The target is the head-to-tail stopper.

Target sequence: MQLIFTERVEILRPRRIRGDYGGFVESWDDPEVIPVAAPVSVQQVSTSEDETGSSQLVVTKWRLYSQPPYLLDQFETNDRIRVIGGVGGTWVVGDPEHWRGPLLPHTEVDLEVYRGTSRA

Starting minibinder sequence: DNNRLLARFAIMLQYLIYKEYGIDDVESITLIQESDDEVSVYIKRNGETITFKITIEEIKKILQ

Co-folded model of the target and the binder:
Amino acid sequence: MQLIFTERVEILRPRRIRGDYGGFVESWDDPEVIPVAAPVSVQQVSTSEDETGSSQLVVTKWRLYSQPPYLLDQFETNDRIRVIGGVGGTWVVGDPEHWRGPLLPHTEVDLEVYRGTSRA
Amino acid sequence: DNNRLLARFAIMLQYLIYKEYGIDDVESITLIQESDDEVSVYIKRNGETITFKITIEEIKKILQ
């Protein structure tokens, strides 16, 4: 991994709208766009290959690291993120973790590649 | 996976270099896991590259 904080990303958050049966559903028609407050590094997660012959090794897992000392509390599970001004893909936000180690706090966010729903 | 561990170690290395020299002149820090236990570290500063090897267990001990 090469850790350089040069990326700017934005959050895409679905709107909650009232469903037909009184509950709430998420709508992606006009998502909220929230700029992330610090530079980040978005990294593909390296995995060890399974020597037992399993063919289920699919590298879709990524992780975002915020530039220290920024702790970012903007992320919610199931948000999507994209790189501002880039040609990069979109990721679905998983679990954020705030590292408050001895010297340089930062936020780490699990990401999964978004595959789009139009190819069902 | 060890990528969180490696990222935390890289961040700490950059801070320690800044603390030692008083200037943030690190161009890049690259961490390559060569085996289950061995990590190669490459630190580029002012066009020069310093390299060393360290184990996963040593990194864990340092970051505790």

All structures here are computer models, and every effect on binding is predicted from them rather than measured.

The first trial makes two replacements in the binder's first helix, N to M at position 3 and Y to R at position 15. N3 rests on the target's M1 and has a backbone hydrogen bond to its Y65, while Y15 lies against the target's L103 and L104. Under these replacements, predicted affinity drops sharply. The variant cannot be placed reliably on the target. A charged arginine may sit poorly beside two leucines, though either change could be responsible. The starting sequence remains the working design.

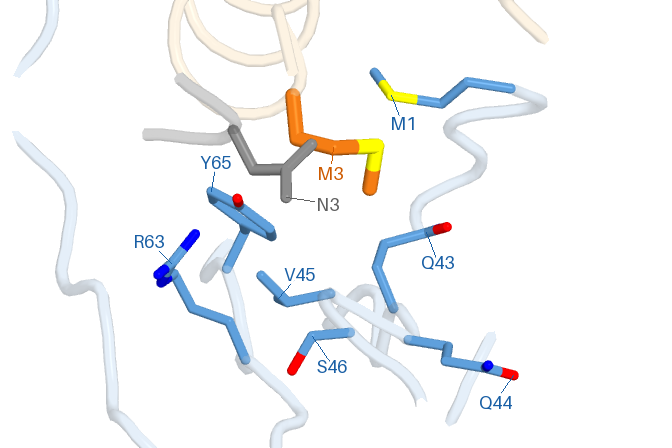
N to M at binder position 3, with the old side chain gray, the new one orange, and target residues including M1, R63 and Y65 blue. Dashes in these pictures mark polar contacts in a single prediction; the text follows the consensus of the predictions, so the two can differ.

The next trial changes R to H at position 8, I to W at position 11 and L to Y at position 31. R8 forms salt bridges with the target's E97 and E108 and leans on its W99. I11 nestles among target L3, F5, P68, L104 and H106, and L31, in the first strand, pairs its backbone with target M1. This combination greatly weakens predicted affinity, leaving no dependable model of the complex. Histidine is short and mostly neutral, so it probably forfeits the salt bridges, and tryptophan may overfill the space around position 11.

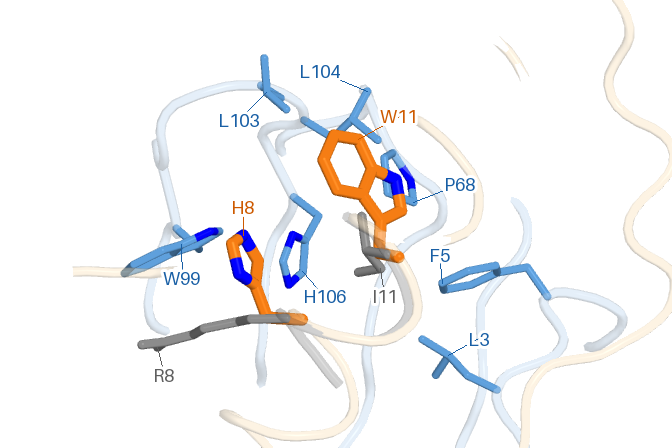
I to W at position 11 and R to H at position 8, overlaid on the earlier pose with target F5, W99, L104 and H106.

Still from the starting sequence, a trial changes N to Q at position 3, Y to M at position 18 and I to V at position 29. N3 contacts target M1 and Y65, Y18 has no lasting contact, and I29 pairs its backbone with target L3. In the model, this set seems favorable to binding, and it becomes the working design. Q3 lies against target M1 and Y65 and hydrogen bonds to R63, Y65 and the backbone of Q44. V29 only grazes the target, but binder Q14 gains a hydrogen bond to the backbone of target L3. Glutamine's extra reach is a plausible contributor, although it is not tested alone.

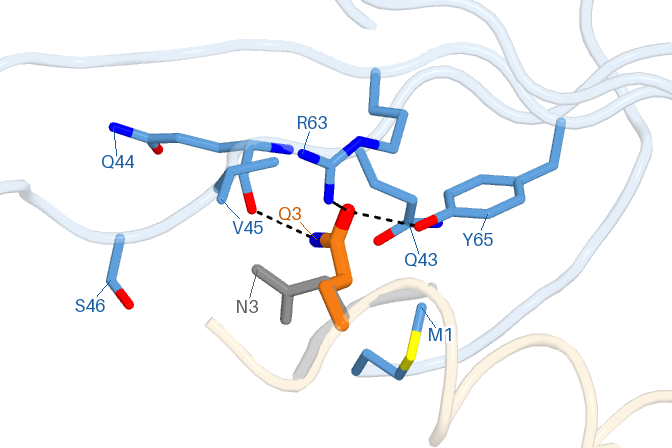
N to Q at position 3, with target M1, Q44, R63 and Y65.

Next come Y to E at position 15, S to N at position 28 and T to W at position 30. Y15 touches target L103 and L104. On the first strand, S28 rests against target Q2 and T30 hydrogen bonds to it. Relative to the working design, these replacements make the predicted interaction weaker. E15 still meets both leucines, N28 hydrogen bonds to target Q2 and W30 leans on it, while binder Q14 loses its hydrogen bond. Keeping a contact does not ensure suitable chemistry: a carboxylate beside leucines probably sheds water without gaining a partner.

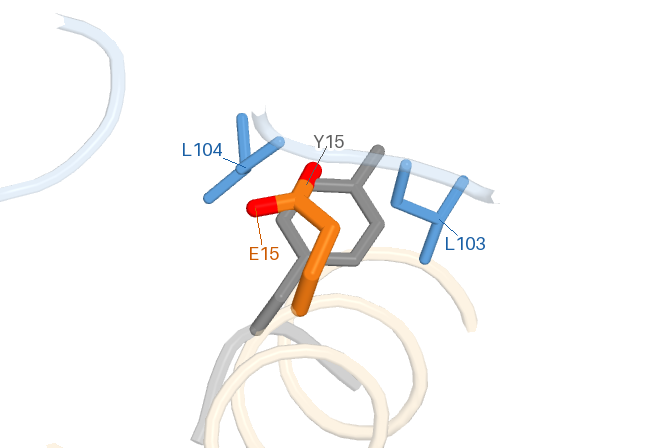
Y to E at position 15, with target L103 and L104.

Another trial pairs R to Y at position 8 with S to V at position 28. R8 engages target E97, E108 and W99, and S28 touches target Q2. Here is what the pair does to this binder: it lowers predicted affinity steeply. No trustworthy bound arrangement emerges. Tyrosine could lie against a tryptophan, but it offers no positive charge to the glutamates, which may explain the loss.

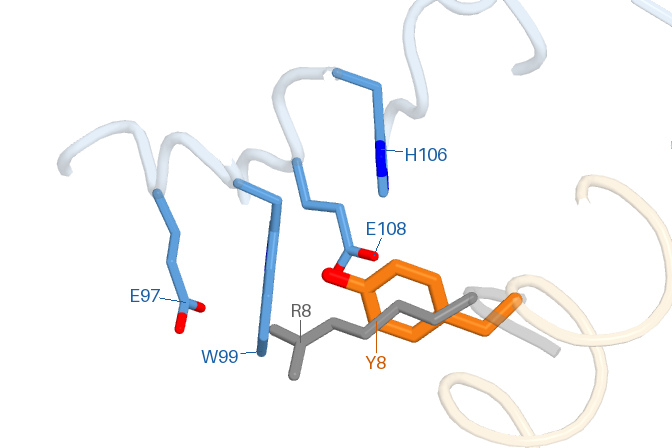
R to Y at position 8, with target E97, W99 and E108.

The following trial changes S to T at position 28 and L to W at position 63. S28 sits against target Q2, and L63, in the second helix, just brushes target W99. With these changes, computed affinity goes far down, and the binder's placement becomes uncertain. Such light contacts do not explain so large an effect, though the bulky tryptophan might crowd the interface or the binder's own fold.

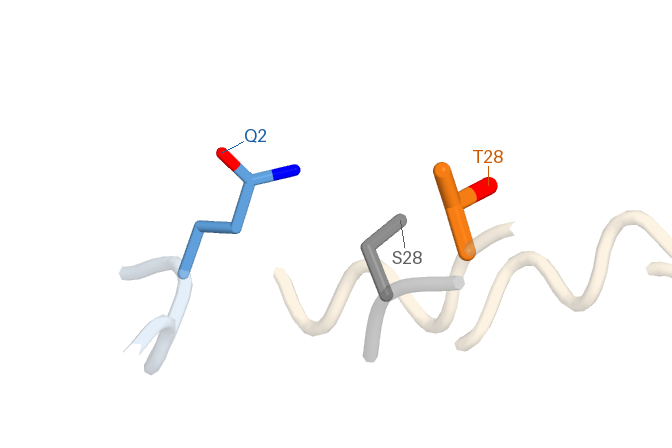
S to T at position 28, overlaid on the earlier pose beside target Q2.

Now consider Q to N at position 3, A to V at position 7 and M to D at position 18. Q3 contacts target M1, Q44, R63 and Y65, A7 touches target M1 and Y65, and M18 has no regular partner. The set weakens predicted affinity. N3 hydrogen bonds to target Q43 and Y65 and touches V45, while V7 keeps alanine's neighbors. Binder V29 gains backbone pairing with target L3 as Q14 loses its bond there. The shorter amide or the new charge at position 18 may be the cost, but the trial cannot separate them from the valine.

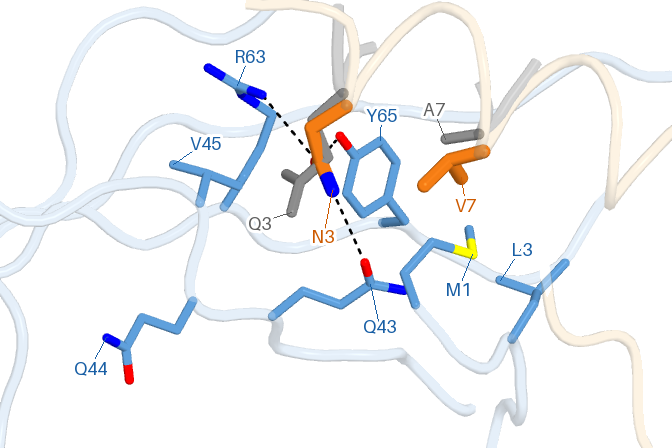
Q to N at position 3 and A to V at position 7, with target M1, Q43, V45 and Y65.

The next replacements are Q to H at position 14, D to S at position 25 and E to T at position 38. Q14 hydrogen bonds to the backbone of target L3. D25, in a loop, and E38, in the second strand, make no consistent contact. Placed in the working design, the three appear favorable to predicted binding and are carried forward. H14 lies against target F5, and binder R8 adds close contact with target L104 and E108. Binder Q3 gains a bond to the backbone of target S46, but gives up its M1 contact and its bonds to R63 and Y65. A ring may suit the neighboring phenylalanine, and removing two acids may ease the approach to the target's acidic patch.

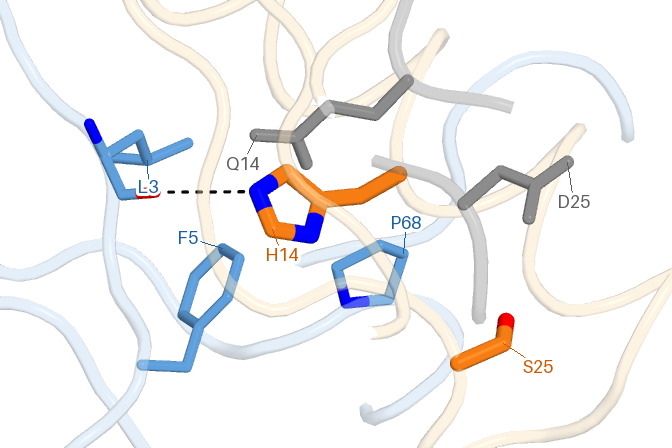
Q to H at position 14 and D to S at position 25, with target L3, F5 and P68.

A further trial changes I to G at position 17, in the first helix, and I to T at position 54, in the third strand. Neither isoleucine is in sustained contact with the target. Compared with the working design, the modelled interaction is stronger, so both replacements are kept. The new residues have no regular target partners either, but binder M18 now reaches target P68, and R8 lies less closely against target E108. The helix may settle differently, though the contacts do not clearly explain the gain.

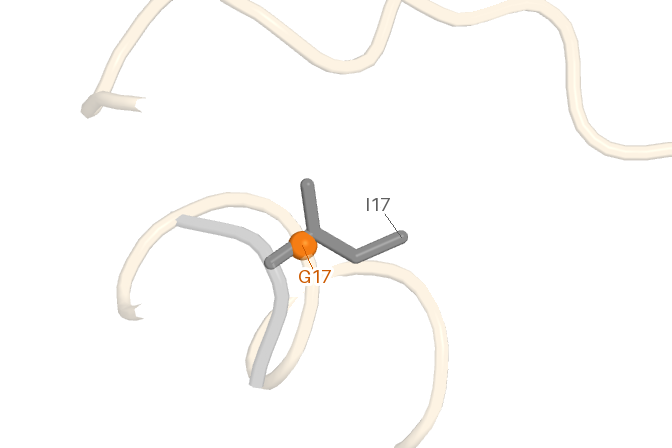
I to G at position 17, with no target residue near enough to draw.

Then come N to L at position 2 and A to L at position 7. N2 has no stable contact, and A7 faces target M1 and Y65. Their effect on this binder is to raise predicted affinity, and both join the working design. L2 remains without a partner, whereas L7 touches target L3 and Q43 as well as M1 and Y65. Binder Q3 also regains target M1, and R8 again lies close to target E108. Leucine probably fills space that alanine leaves open, although position 2 may contribute too.

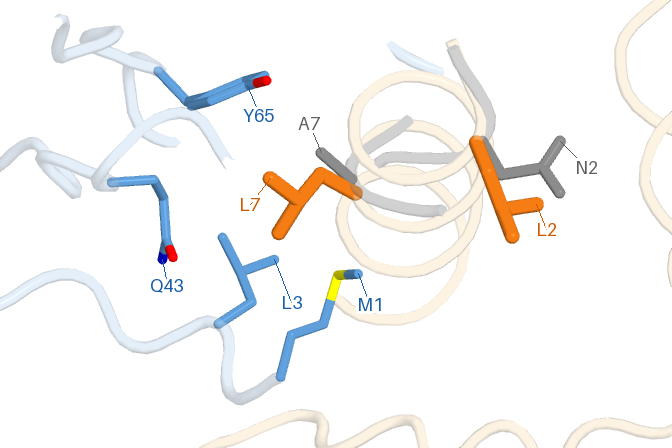
A to L at position 7 and N to L at position 2, with target M1, L3, Q43 and Y65.

The next trial makes R to L at position 8 and E to K at position 27. R8 bridges to target E97 and E108 and lies along W99 and L104, while E27, on the first strand, skims target L3 and I4. Under this pair, expected affinity falls a long way. L8 keeps the contacts with W99 and L104 but has no salt bridges, and K27 remains peripheral. This suggests that nonpolar contact alone is not enough at position 8, though the charge reversal at position 27 may also matter.

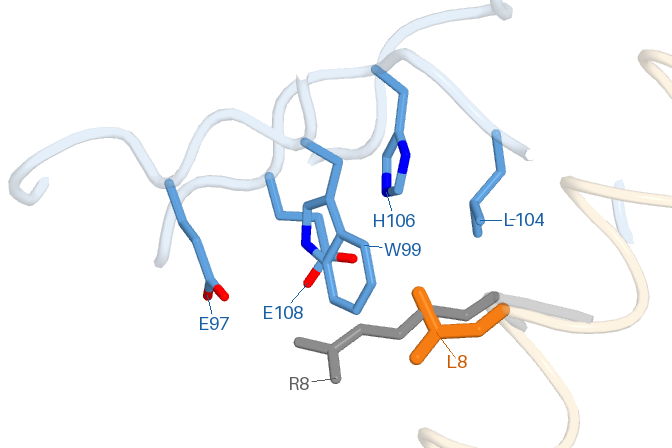
R to L at position 8, with target E97, W99, L104 and E108.

Another trial combines Q to P at position 3, R to Y at position 8 and E to M at position 27. Q3 touches target M1 and V45 and bonds to the backbones of Q44 and S46. R8 holds the two target glutamates, and E27 lightly meets target L3 and I4. The combination severely weakens predicted affinity, and the model finds no convincing placement. Proline lacks glutamine's hydrogen bond donors and tyrosine lacks arginine's charge, so two polar anchors are probably lost together.

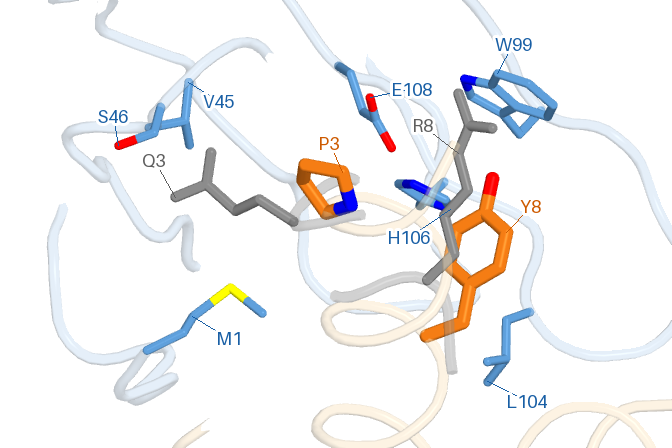
R to Y at position 8 and Q to P at position 3, with target M1, V45, S46, W99 and E108.

Now take L to M at position 6, R to K at position 8 and M to W at position 18. L6 rests on target M1, R8 pairs with target E97 and E108, and M18 lies against target Q67 and P68. In the working design, these changes seem highly unfavorable to predicted binding. The new contacts cannot be assigned reliably. Lysine keeps the charge but may not span two glutamates as arginine's broad guanidinium group does. The added bulk at position 18 could equally be at fault.

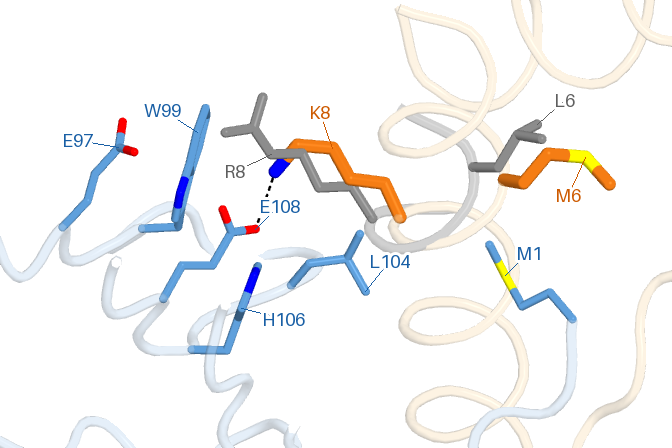
R to K at position 8 and L to M at position 6, with target M1, E97, W99 and E108.

The following trial changes M to W at position 12 and Y to F at position 15. M12 touches target L103, and Y15 by now sits against target P68, P69 and P105. Relative to the working design, the computed interaction is much weaker, with no well-defined complex. Tryptophan may be too large beside the target's loop, or the tyrosine hydroxyl may matter in a way the contacts do not reveal.

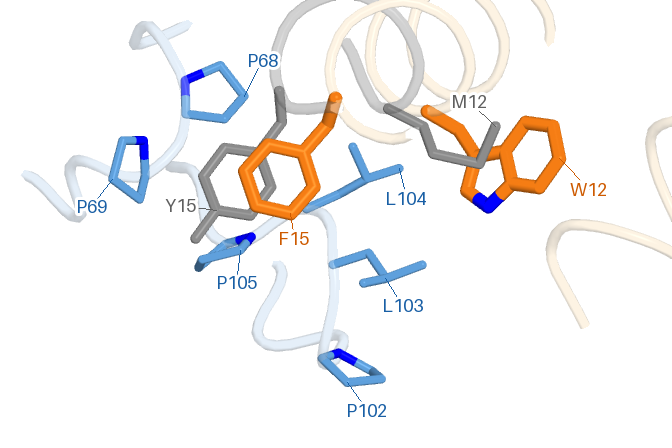
Y to F at position 15 and M to W at position 12, with target P68, P69, L103 and P105.

Next are D to E at position 1 and Y to I at position 15. D1, at the binder's tip, forms a salt bridge with target R63 and lies close to the like-charged E49. Y15 rests on the three target prolines. What these replacements do is lower predicted affinity drastically, leaving the binding geometry unresolved. Aromatic rings stack well on prolines, and branched isoleucine probably cannot supply that flat face, although the longer acid may share the blame.

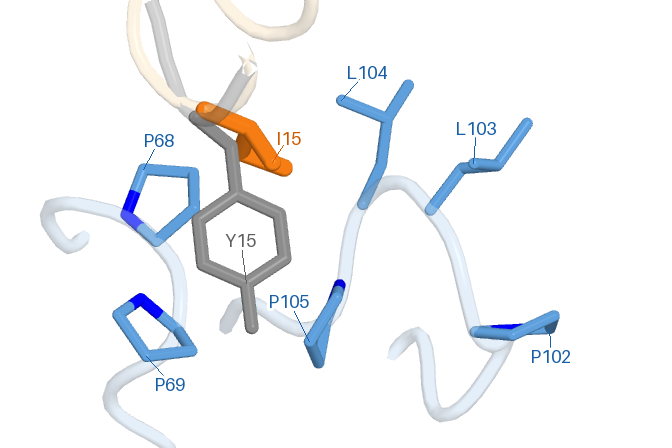
Y to I at position 15, with target P68, P69 and P105.

A further trial changes H to M at position 14 and Y to M at position 15. H14 contacts target F5 and P68, and Y15 contacts target P68, P69 and P105. Under the two replacements, modelled affinity goes down heavily, and the binder has no clear position on the target. Flexible methionines may be poor substitutes for two rigid rings on this surface.

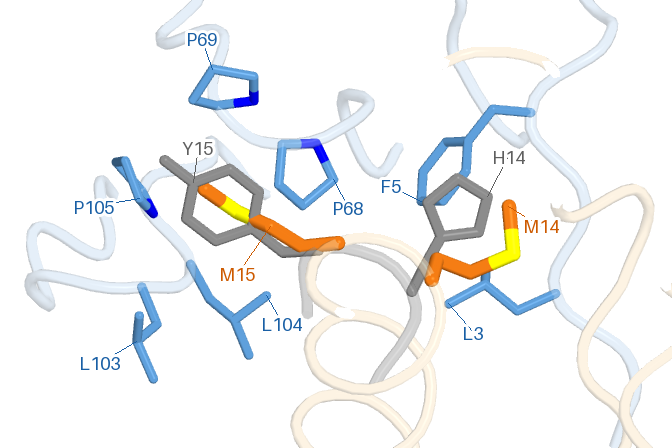
Y to M at position 15 and H to M at position 14, with target F5, P68, P69 and P105.

The best design overall is the working design that took on L2 and L7, and it is predicted to bind far better than the start. It also carries Q3, H14, G17, M18, S25, V29, T38 and T54.

Final sequence: DLQRLLLRFAIMLHYLGMKEYGIDSVESVTLIQESDDTVSVYIKRNGETITFKTTIEEIKKILQ

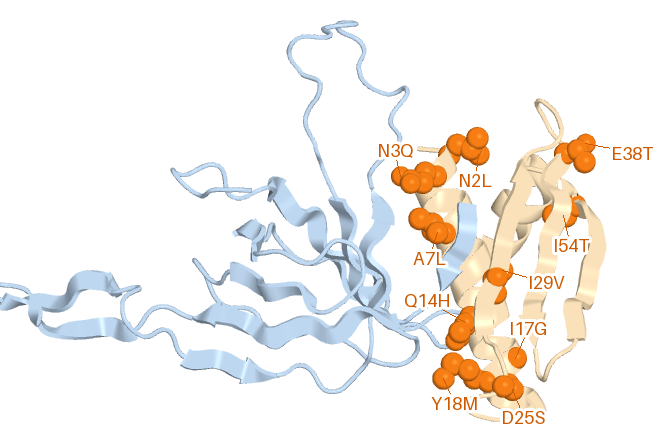
The whole final complex, with the target pale blue, the binder pale orange, and side chains that differ from the start as orange spheres.

Against this target, the predictions favor a helix that combines charged and nonpolar contacts, beside a strand whose positions 29 and 31 pair backbones with target L3 and M1. Binder arginines at positions 4 and 8 meet target E97 and E108. Medium-sized aliphatic side chains, leucine at 7 and isoleucine at 11, cover the patch around target L3 and Y65. Glutamine at 3 reaches the target backbone at Q44 and S46. Histidine at 14 and tyrosine at 15 lay rings against target F5 and the nearby prolines, flanked by methionines at 12 and 18.

The predictions argue against replacing binder R8 or Y15, even with similar residues, and against tryptophan at positions 11, 12, 18, 30 or 63. Every variant that replaces binder S28 also fares worse. Because each trial changes several residues at once, these preferences are inferences, best supported at positions 8 and 15, where many different combinations point the same way.